User: The target is bis(5'-adenosyl)-triphosphatase from Sordariomycetes.

Target sequence: MSSEATKKIKFGPFEVTSQVFLTTPHSFALVNLKPLLPGHVLVCPSRPHLRLTDLSPPEVTDLFTTVQRVQRMLARHYFPGSPSPTAPAPAATGGEGGKQAPAAGHGGGGGGGGGDDDDDDITLAGSFNIALQDGPEAGQTVSHVHVHIIPRIRGLSSKPGDAPGDELYERMADERGNVGGALWDRQLGRRPEPGGRFDRIEDSQRGARSMAEMEAEAEVYRGVLREMEAEGGR

Starting minibinder: MSDEIIEIDVENPNGLEVIVERRDDGTYNVGLVDENNDAVSFPVSADELGDADLEDDEELARAIIAYLRREYPDLDFTLDLDR

The predicted pose of the binder on its target:
């Protein structure tokens, strides 16, 4: 076994190896030092292409396949009601005229656990903001293509009797400029305050995270990805 | 200051925040956060920060900004001392 030596991973000129939780042949994903919301991560091509149009077709395919993997990982970790890998539900009967009953009807038919339905759980329990600034006029400050992925968690503010739950929901609800909105306002010459009301009240509590905190979050995400690979790889 | 993390008030045309963690090994983890929450961090040794009194937060901030202006001139940092 030759070297599994630590490969240095760069986002623009910056070494971010300690923040990386996923690498693929042409891409990597990393946690944020100061996420806007829980689960706010970046996905980048490994080569520091300045513009999206600089990527080759294999690089584009790998980048957005990696985005999809990260979305599924984040949904599994953050979205309520995501299915455990333990049990596919039995299918309802197929045979509804026209379409598909054959494929859609067997929860146990095709590939793993409801093979046809993992994406349904993601869309029922939450959403994502996905944003990319392509070039400096669009607000790209690090000259390296990167895709923001920010989970939007349905029902999070409903935690019973718990002030932190309410606070998180109000951050999400009060942010007209979620990350996509913040990018938009910058392009229009307006800069939204990060976090809105929450920033003023909780800046010290919502400040940058230590390296240890980021490494711990990256390890959590690696764990979720390993579970997903064990399911999907078979 | 309960943590060893310092947020440096920096004004620059790109809206970058600068964050510094003092580490137990005598190095500094320097973080950059843009308005889009692209966030990166990397280690900087005390040697790279010159002879400033790095236990003083203001001197550390100046040393970090000088480092960033030297190593990443395209980012155009200016320490905002009016805050």
């Amino acid at each position: 076994m030759s070297s599994e030596a630590t490969k240095k991973i760069k986002f623009g000129p910056f070494e971010v190896t300690s923040q990386v939780f996923l690498t693929t042949p042409h891409s990597f994903a990393l946690v944020n030092l100061k996420p806007l919301l829980p689960g706010h991560v970046l996905v980048c091509p490994s080569r520091p292409h300045l513009r999206l149009t600089d990527l080759s077709p294999p690089e584009v395919t790998d980048l957005f396949t990696t985005v999809q993997r990260v979305q599924r990982m984040l949904a599994r970790h953050y979205f309520p009601g995501s299915p455990s890998p333990t049990a596919p539900a039995p299918a309802a009967t197929g045979g509804e005229g026209g379409k598909q009953a054959p494929a859609a009807g067997h929860g146990g038919g095709g590939g793993g656990g409801g093979g046809d339905d993992d994406d349904d759980d993601i869309t029922l329990a939450g959403s994502f903001n996905i944003a990319l600034q392509d070039g400096p006029e669009a607000g790209q400050t690090v000259s390296h293509v990167h895709v923001h992925i920010i989970p939007r968690i349905r029902g999070l503010s409903s935690k019973p009797g718990d002030a932190p739950g309410d606070e998180l929901y109000e951050r999400m609800a009060d942010e007209r400029g979620n990350v996509g909105g913040a990018l938009w306002d910058r392009q229009l010459g307006r800069r939204p305050e990060p976090g809105g009301r929450f920033d003023r009240i909780e800046d010290s509590q919502r400040g940058a995270r230590s390296m240890a905190e980021m490494e711990a979050e990256a390890e959590v995400y690696r764990g979720v990805l390993r579970e997903m690979e064990a399911e999907g790889g078979r | 200051m309960s943590d060893e993390i310092i947020e440096i008030d920096v004004e620059n045309p790109n809206g970058l925040e600068v964050i510094v963690e003092r580490r137990d090994d005598g190095t500094y983890n320097v973080g950059l956060v843009d308005e889009n929450n692209d966030a990166v961090s990397f280690p900087v040794s005390a040697d790279e920060l010159g002879d400033a009194d790095l236990e003083d937060d203001e001197e550390l901030a100046r040393a970090i900004i000088a480092y960033l202006r030297r190593e990443y001139p395209d980012l155009d940092f200016t320490l905002d001392l009016d805050r």

Model: All structures and binding effects here are computed predictions, not laboratory measurements.

User: What does tryptophan in place of the binder's Asn37 do?

Model: It is expected to enhance affinity greatly. The starting binder has no reliable placement, whereas Trp37, on the fourth strand, rests against the target's Leu36, Gln133 and Met172. Its broad ring probably supplies a nonpolar anchor. This becomes the parent sequence, on which swaps are made and judged.

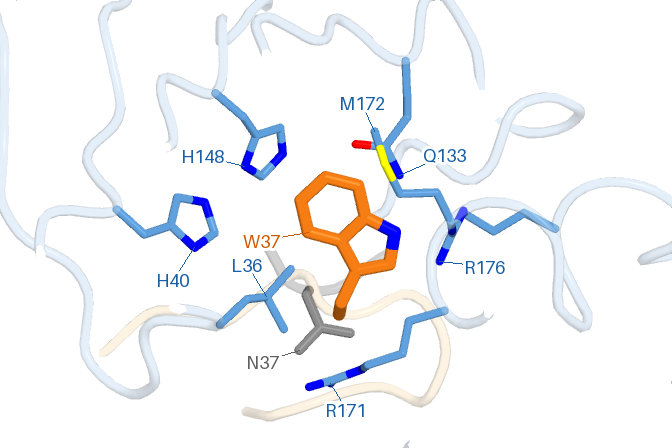
Tryptophan in place of Asn37 near target Leu36, Gln133 and Met172, with the old side chain gray, the new one orange and target residues blue. In every panel, a dashed line is a polar contact in that particular model; some don't hold up in repeat predictions, and the text doesn't count them.

User: And serine in place of Ala39, with glutamine in place of Ser41?

Model: That pair is far inferior by the score and is dropped. In the parent, both fourth-strand residues touch target Leu33, and Ser41 hydrogen-bonds to target Gln19. The variant has no dependable placement, perhaps because added polarity or bulk disturbs a close fit.

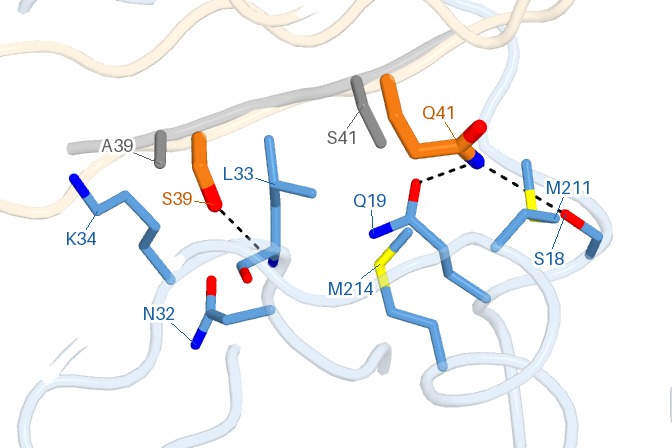
Serine in place of Ala39 and glutamine in place of Ser41, near target Gln19 and Leu33.

User: What about aspartate in place of Glu35 and alanine in place of Val40?

Model: This step is expected to reduce affinity, so the parent stays. Loop position 35 loses its salt bridge to target Arg186, while Ala40 still meets target Phe14. Shortening either side chain could be responsible.

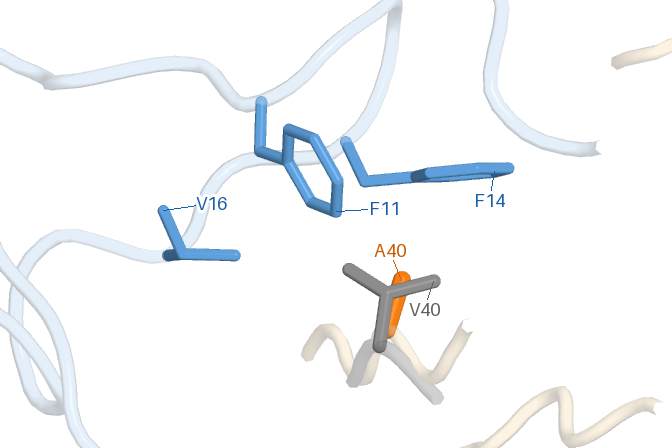
Alanine in place of Val40, near target Phe11, Phe14 and Val16.

User: How about proline in place of Asp9 and phenylalanine in place of Val40?

Model: The result is superior by the score, and both carry forward. Valine reaches only target Phe14, but Phe40 also meets target Phe11, Val16 and Val142, apparently filling a hydrophobic pocket. Pro9 adds a loop contact with target Phe198, so the credit cannot be separated.

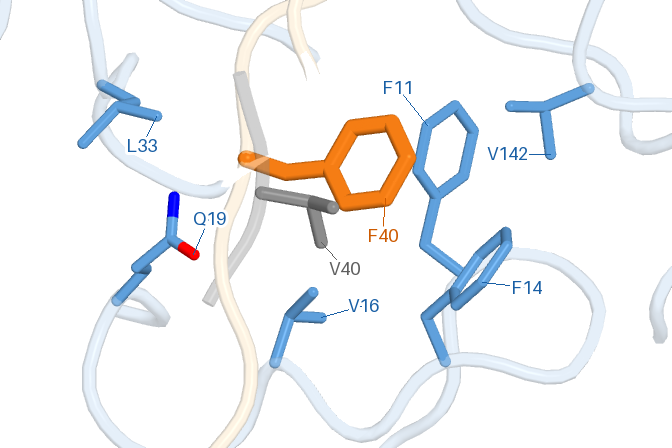
Phenylalanine in place of Val40, among target Phe11, Phe14, Val16 and Val142.

User: What follows from serine in place of Asn29, asparagine in place of Trp37 and phenylalanine in place of Tyr72?

Model: Together they are expected to enhance affinity, and they join the parent sequence. Asn37 gives up target Met172 but keeps Leu36 and gains hydrogen bonds with target Asn32 and Lys34, so tryptophan is dispensable in this setting. Ser29 eases away from target Met211, and Phe72 keeps tyrosine's contacts with target Pro13 and Phe14.

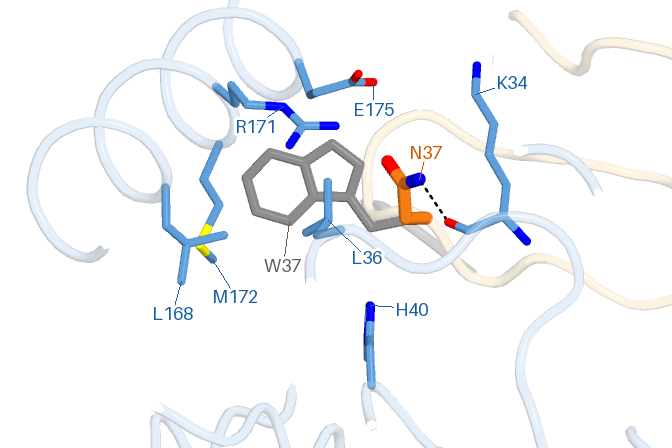
Asparagine in place of Trp37, near target Lys34, Leu36 and Met172.

User: And isoleucine in place of Phe40?

Model: By the score it is far inferior, so Phe40 stays. Isoleucine still touches target Phe11, Phe14 and Val16 but trades Val142 for Gln19, and binder Phe42 loses target Phe14. The pocket seems to prefer the reach and flat face of a ring.

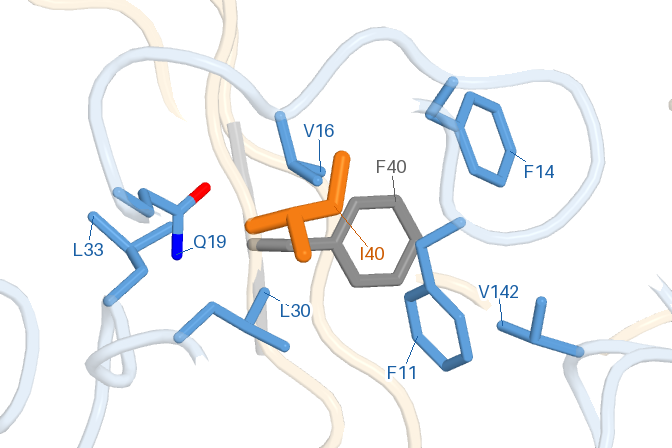
Isoleucine in place of Phe40, near target Phe14, Gln19 and Val142.

User: What does asparagine in place of Glu4 do?

Model: The score is essentially unchanged, and the swap is not kept. Neither residue at this loop position makes lasting contact with the target.

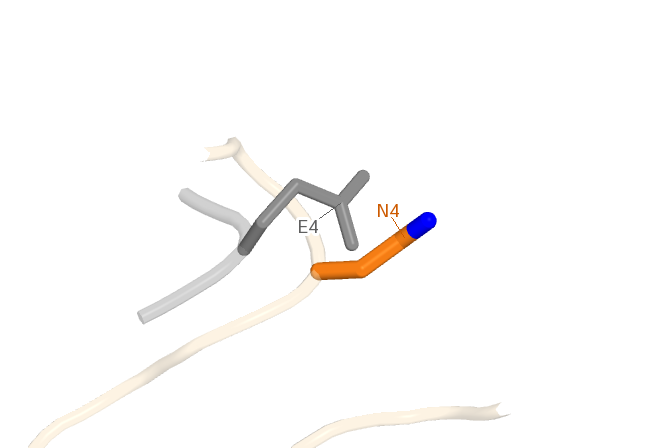
Asparagine in place of Glu4, with no target residue close enough to draw.

User: And tyrosine in place of Leu75?

Model: Predicted affinity is about level, leaving the parent as it is. Either loop residue lies against target Phe14, and the ring brings no evident advantage.

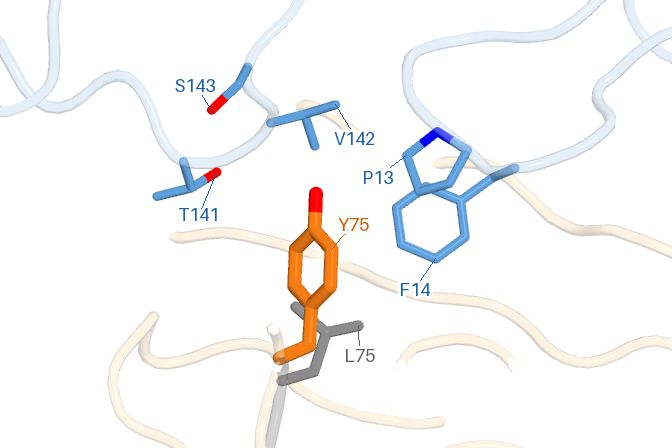
Tyrosine in place of Leu75, near target Pro13 and Phe14.

User: What about isoleucine in place of Gly15, lysine in place of Glu35, alanine in place of Ile64 and tyrosine in place of Leu75?

Model: This combination is superior by the score and becomes the parent. Lys35 settles against target Gly139 and Thr141, where glutamate only grazes Gly139 and Val179. Elsewhere, binder Glu7 gains a salt bridge to target Lys34. Positions 15 and 64 make no stable target contact, and Tyr75, neutral alone, stays on target Phe14. No single swap can claim the gain.

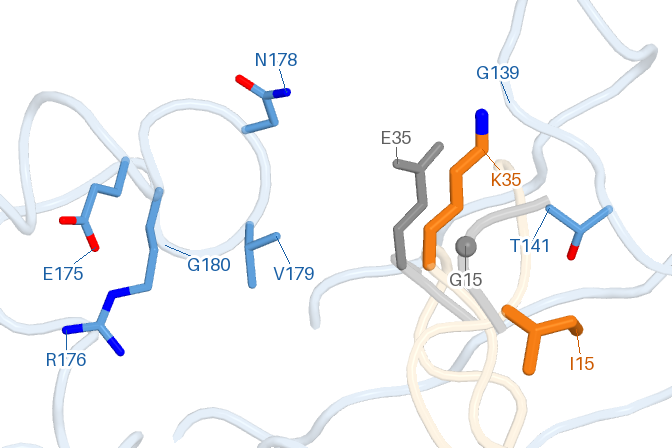
Lysine in place of Glu35 and isoleucine in place of Gly15, with target Gly139, Thr141 and Val179.

User: How about glutamine in place of Glu7, aspartate in place of Asn14, phenylalanine in place of Leu32 and tyrosine in place of Asn37?

Model: The step is expected to enhance affinity, and all four are kept. The contacts do not explain why. Gln7 loses the salt bridge to target Lys34, Asp14 only brushes target Thr141, and Phe32 meets target Phe14 as leucine does. Tyr37 retains the backbone hydrogen bond to target Asn32 and the contact with Leu36, but loses target His40.

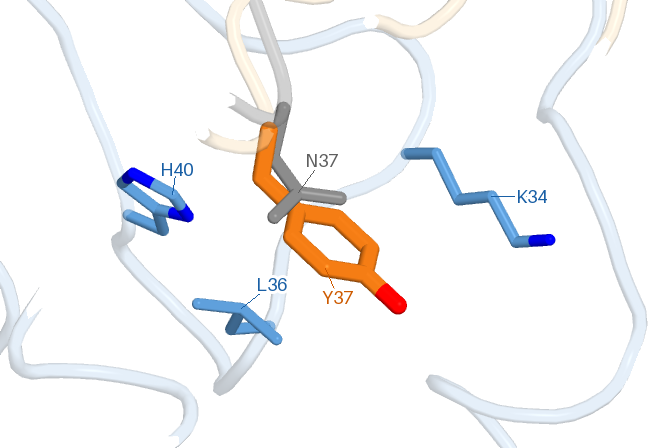
Tyrosine in place of Asn37, near target Lys34, Leu36 and His40.

User: And glutamate in place of Asp14, with phenylalanine in place of Tyr37?

Model: That variant is inferior by the score and is set aside. Glu14 gains a hydrogen bond to target Thr141, and Phe37 preserves the contacts with target Asn32 and Leu36, so the interface offers no clear cause.

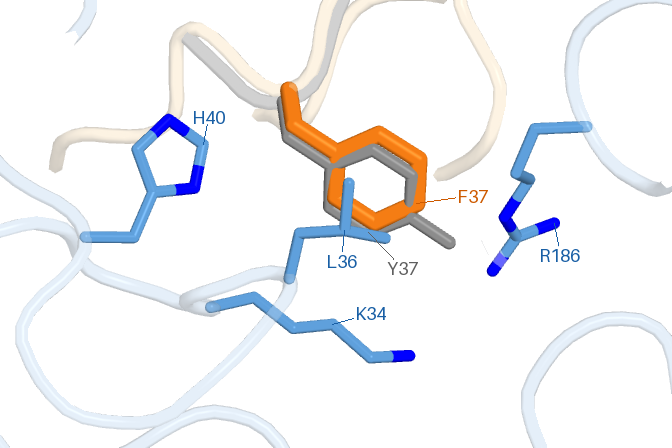
Phenylalanine in place of Tyr37, near target Lys34, Leu36 and His40.

User: What happens with asparagine in place of Asp38 and glutamine in place of Phe40?

Model: They are expected to reduce affinity sharply, and neither is kept. In the parent, Asp38 hydrogen-bonds to target His146 and His148 while Phe40 occupies the hydrophobic pocket. The variant has no reliable placement, plausibly because a charge and a ring disappear together.

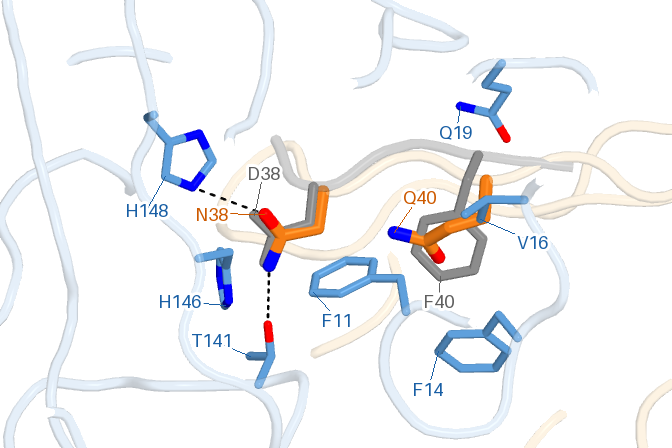
Asparagine in place of Asp38 and glutamine in place of Phe40, near target Phe14, His146 and His148.

User: What about valine in place of Pro13, alanine in place of Asp34, proline in place of Phe40 and phenylalanine in place of Tyr75?

Model: This set is far inferior by the score, and the parent stands. No convincing complex remains to hold position 34 on target Thr141, 40 in its pocket or 75 on target Pro13 and Phe14. The binder's own Pro13 has no steady contact to lose. Pro40 is a likely culprit, since proline removes the aromatic ring and suits strands poorly, but it is not tested alone.

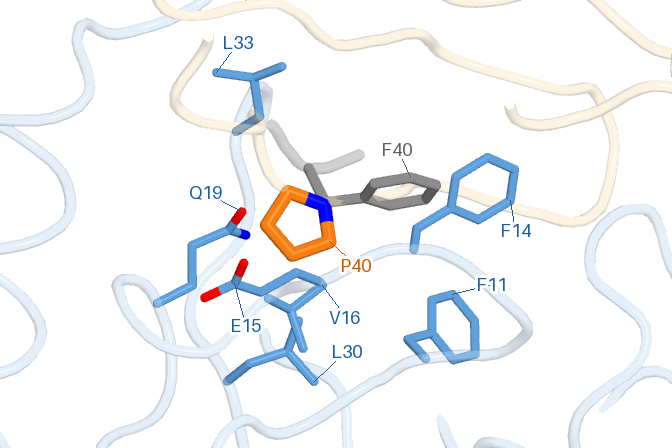
Proline in place of Phe40, overlaid on the parent's pose near target Phe11, Phe14 and Val16.

User: And asparagine in place of Asp38 by itself?

Model: It is expected to reduce affinity greatly, so Asp38 stays. Asparagine keeps target Phe11 and His146 but hydrogen-bonds to target Thr141 instead of His148, and the binder shifts. Since the side chains are similar in size, the histidine pair probably favors aspartate's charge and two accepting oxygens.

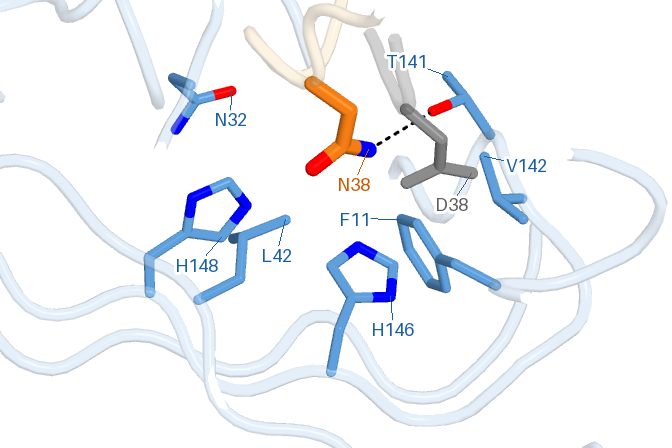
Asparagine in place of Asp38, near target Thr141, His146 and His148.

User: How about leucine in place of Asp34 and threonine in place of Tyr37?

Model: The pair is far inferior by the score and is discarded. The parent's Asp34 touches target Thr141, and its Tyr37 meets target Asn32 and Leu36. The variant cannot be placed with confidence, and either swap might be the cause.

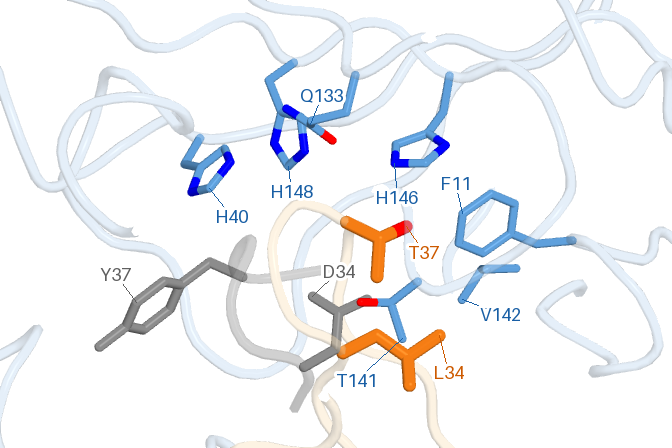
Leucine in place of Asp34 and threonine in place of Tyr37, overlaid on the parent's pose near target His40, Gln133 and Thr141.

User: What follows from glutamate in place of Asp34, threonine in place of Asn36 and threonine in place of Asp38?

Model: These are expected to reduce affinity steeply, and the parent is retained. Glu34 adds hydrogen bonds to the target backbone at Thr141 and Val142, while Thr36 loses the one at target Gly139. Thr38 still bonds to both target histidines, hinting that hydrogen bonds cannot replace the charge, though the other swaps cloud that inference.

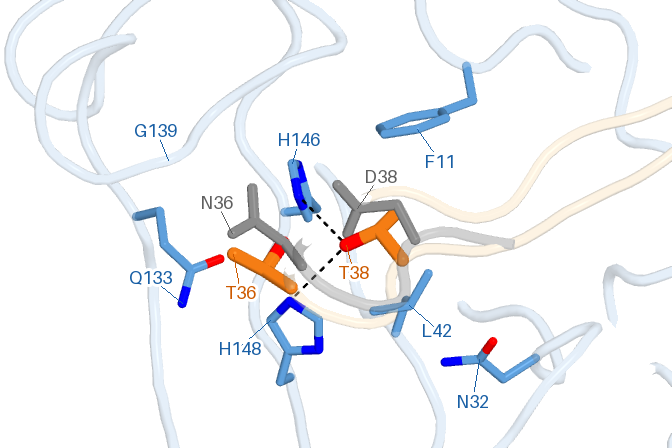
Threonine in place of both Asn36 and Asp38, near target Gln133, Gly139, His146 and His148.

User: And glutamate in place of Lys35, with leucine in place of Ala39?

Model: By the score this is far inferior, so neither carries forward. In the parent, Lys35 touches target Gly139, and Ala39 nestles against target Leu33 and Lys34, its backbone bonded to Gln19 and Leu33. The variant has no trustworthy placement. Earlier parents dock with Glu35, making crowding by leucine the likelier explanation.

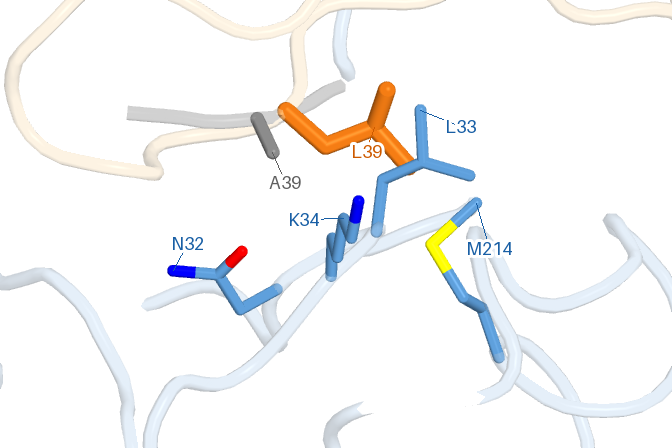
Leucine in place of Ala39, overlaid on the parent's pose near target Asn32, Leu33 and Lys34.

User: What does arginine in place of Phe42 do?

Model: It is expected to reduce affinity greatly and is not adopted. Phe42, on the fourth strand, lies against target Phe14 and Glu15, and with arginine no reliable complex emerges. Nonpolar packing seems to matter more here than a possible charge pair with that glutamate.

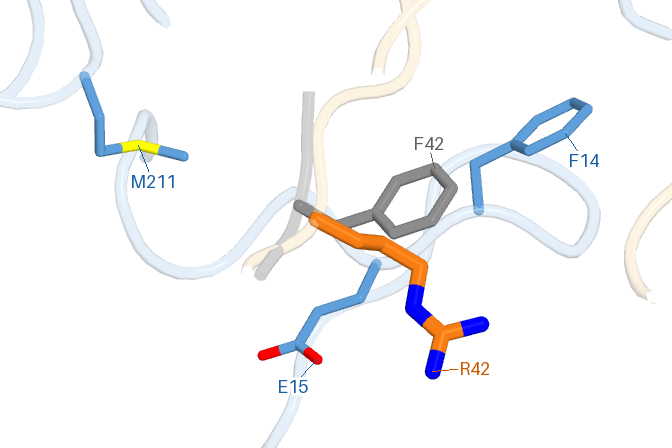
Arginine in place of Phe42, overlaid on the parent's pose near target Phe14 and Glu15.

User: Which design is best overall, and what does this target want?

Model: The best is the parent sequence formed when Gln7, Asp14, Phe32 and Tyr37 arrive together. It also carries Pro9, Ile15, Ser29, Lys35, Phe40, Ala64, Phe72 and Tyr75. It is far superior to the start by the score, with a confidently predicted interface.

Final sequence: MSDEIIQIPVENPDILEVIVERRDDGTYSVGFVDKNYDAFSFPVSADELGDADLEDDEELARAAIAYLRREFPDYDFTLDLDR

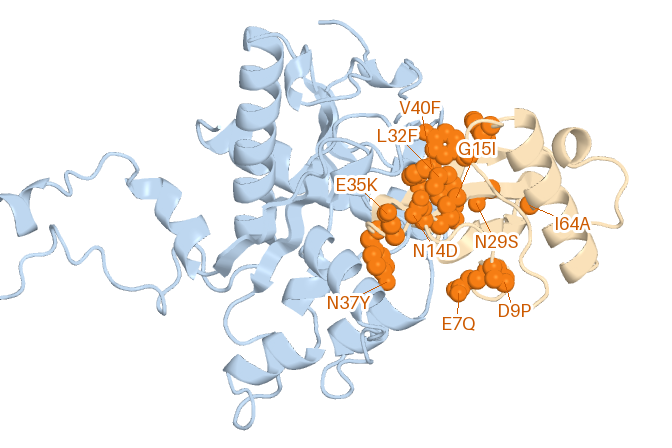
The whole final complex, with the target pale blue, the binder pale orange and side chains that differ from the start as orange spheres.

The predictions favor an interface built on the binder's fourth strand, whose backbone hydrogen-bonds to target Gln19, Asn32 and Leu33. Single swaps give the firmest preferences: aspartate at 38 for target His146 and His148, phenylalanine at 40 for the pocket of target Phe11, Phe14, Val16 and Val142, and phenylalanine at 42 against target Phe14.

Grouped swaps suggest, less firmly, a small alanine at 39 and keeping Asp34, Asn36 and Ser41. Position 37 accommodates tryptophan, asparagine or tyrosine against target Leu36. In the final model, binder Phe32, Phe72 and Tyr75 gather around target Phe14, while binder Glu17 and Arg23 form salt bridges with target Lys34 and Glu215, respectively.

The predictions argue against removing the charge at 38, giving up the ring at 40 or putting arginine at 42, and probably against adding bulk or polarity at 39.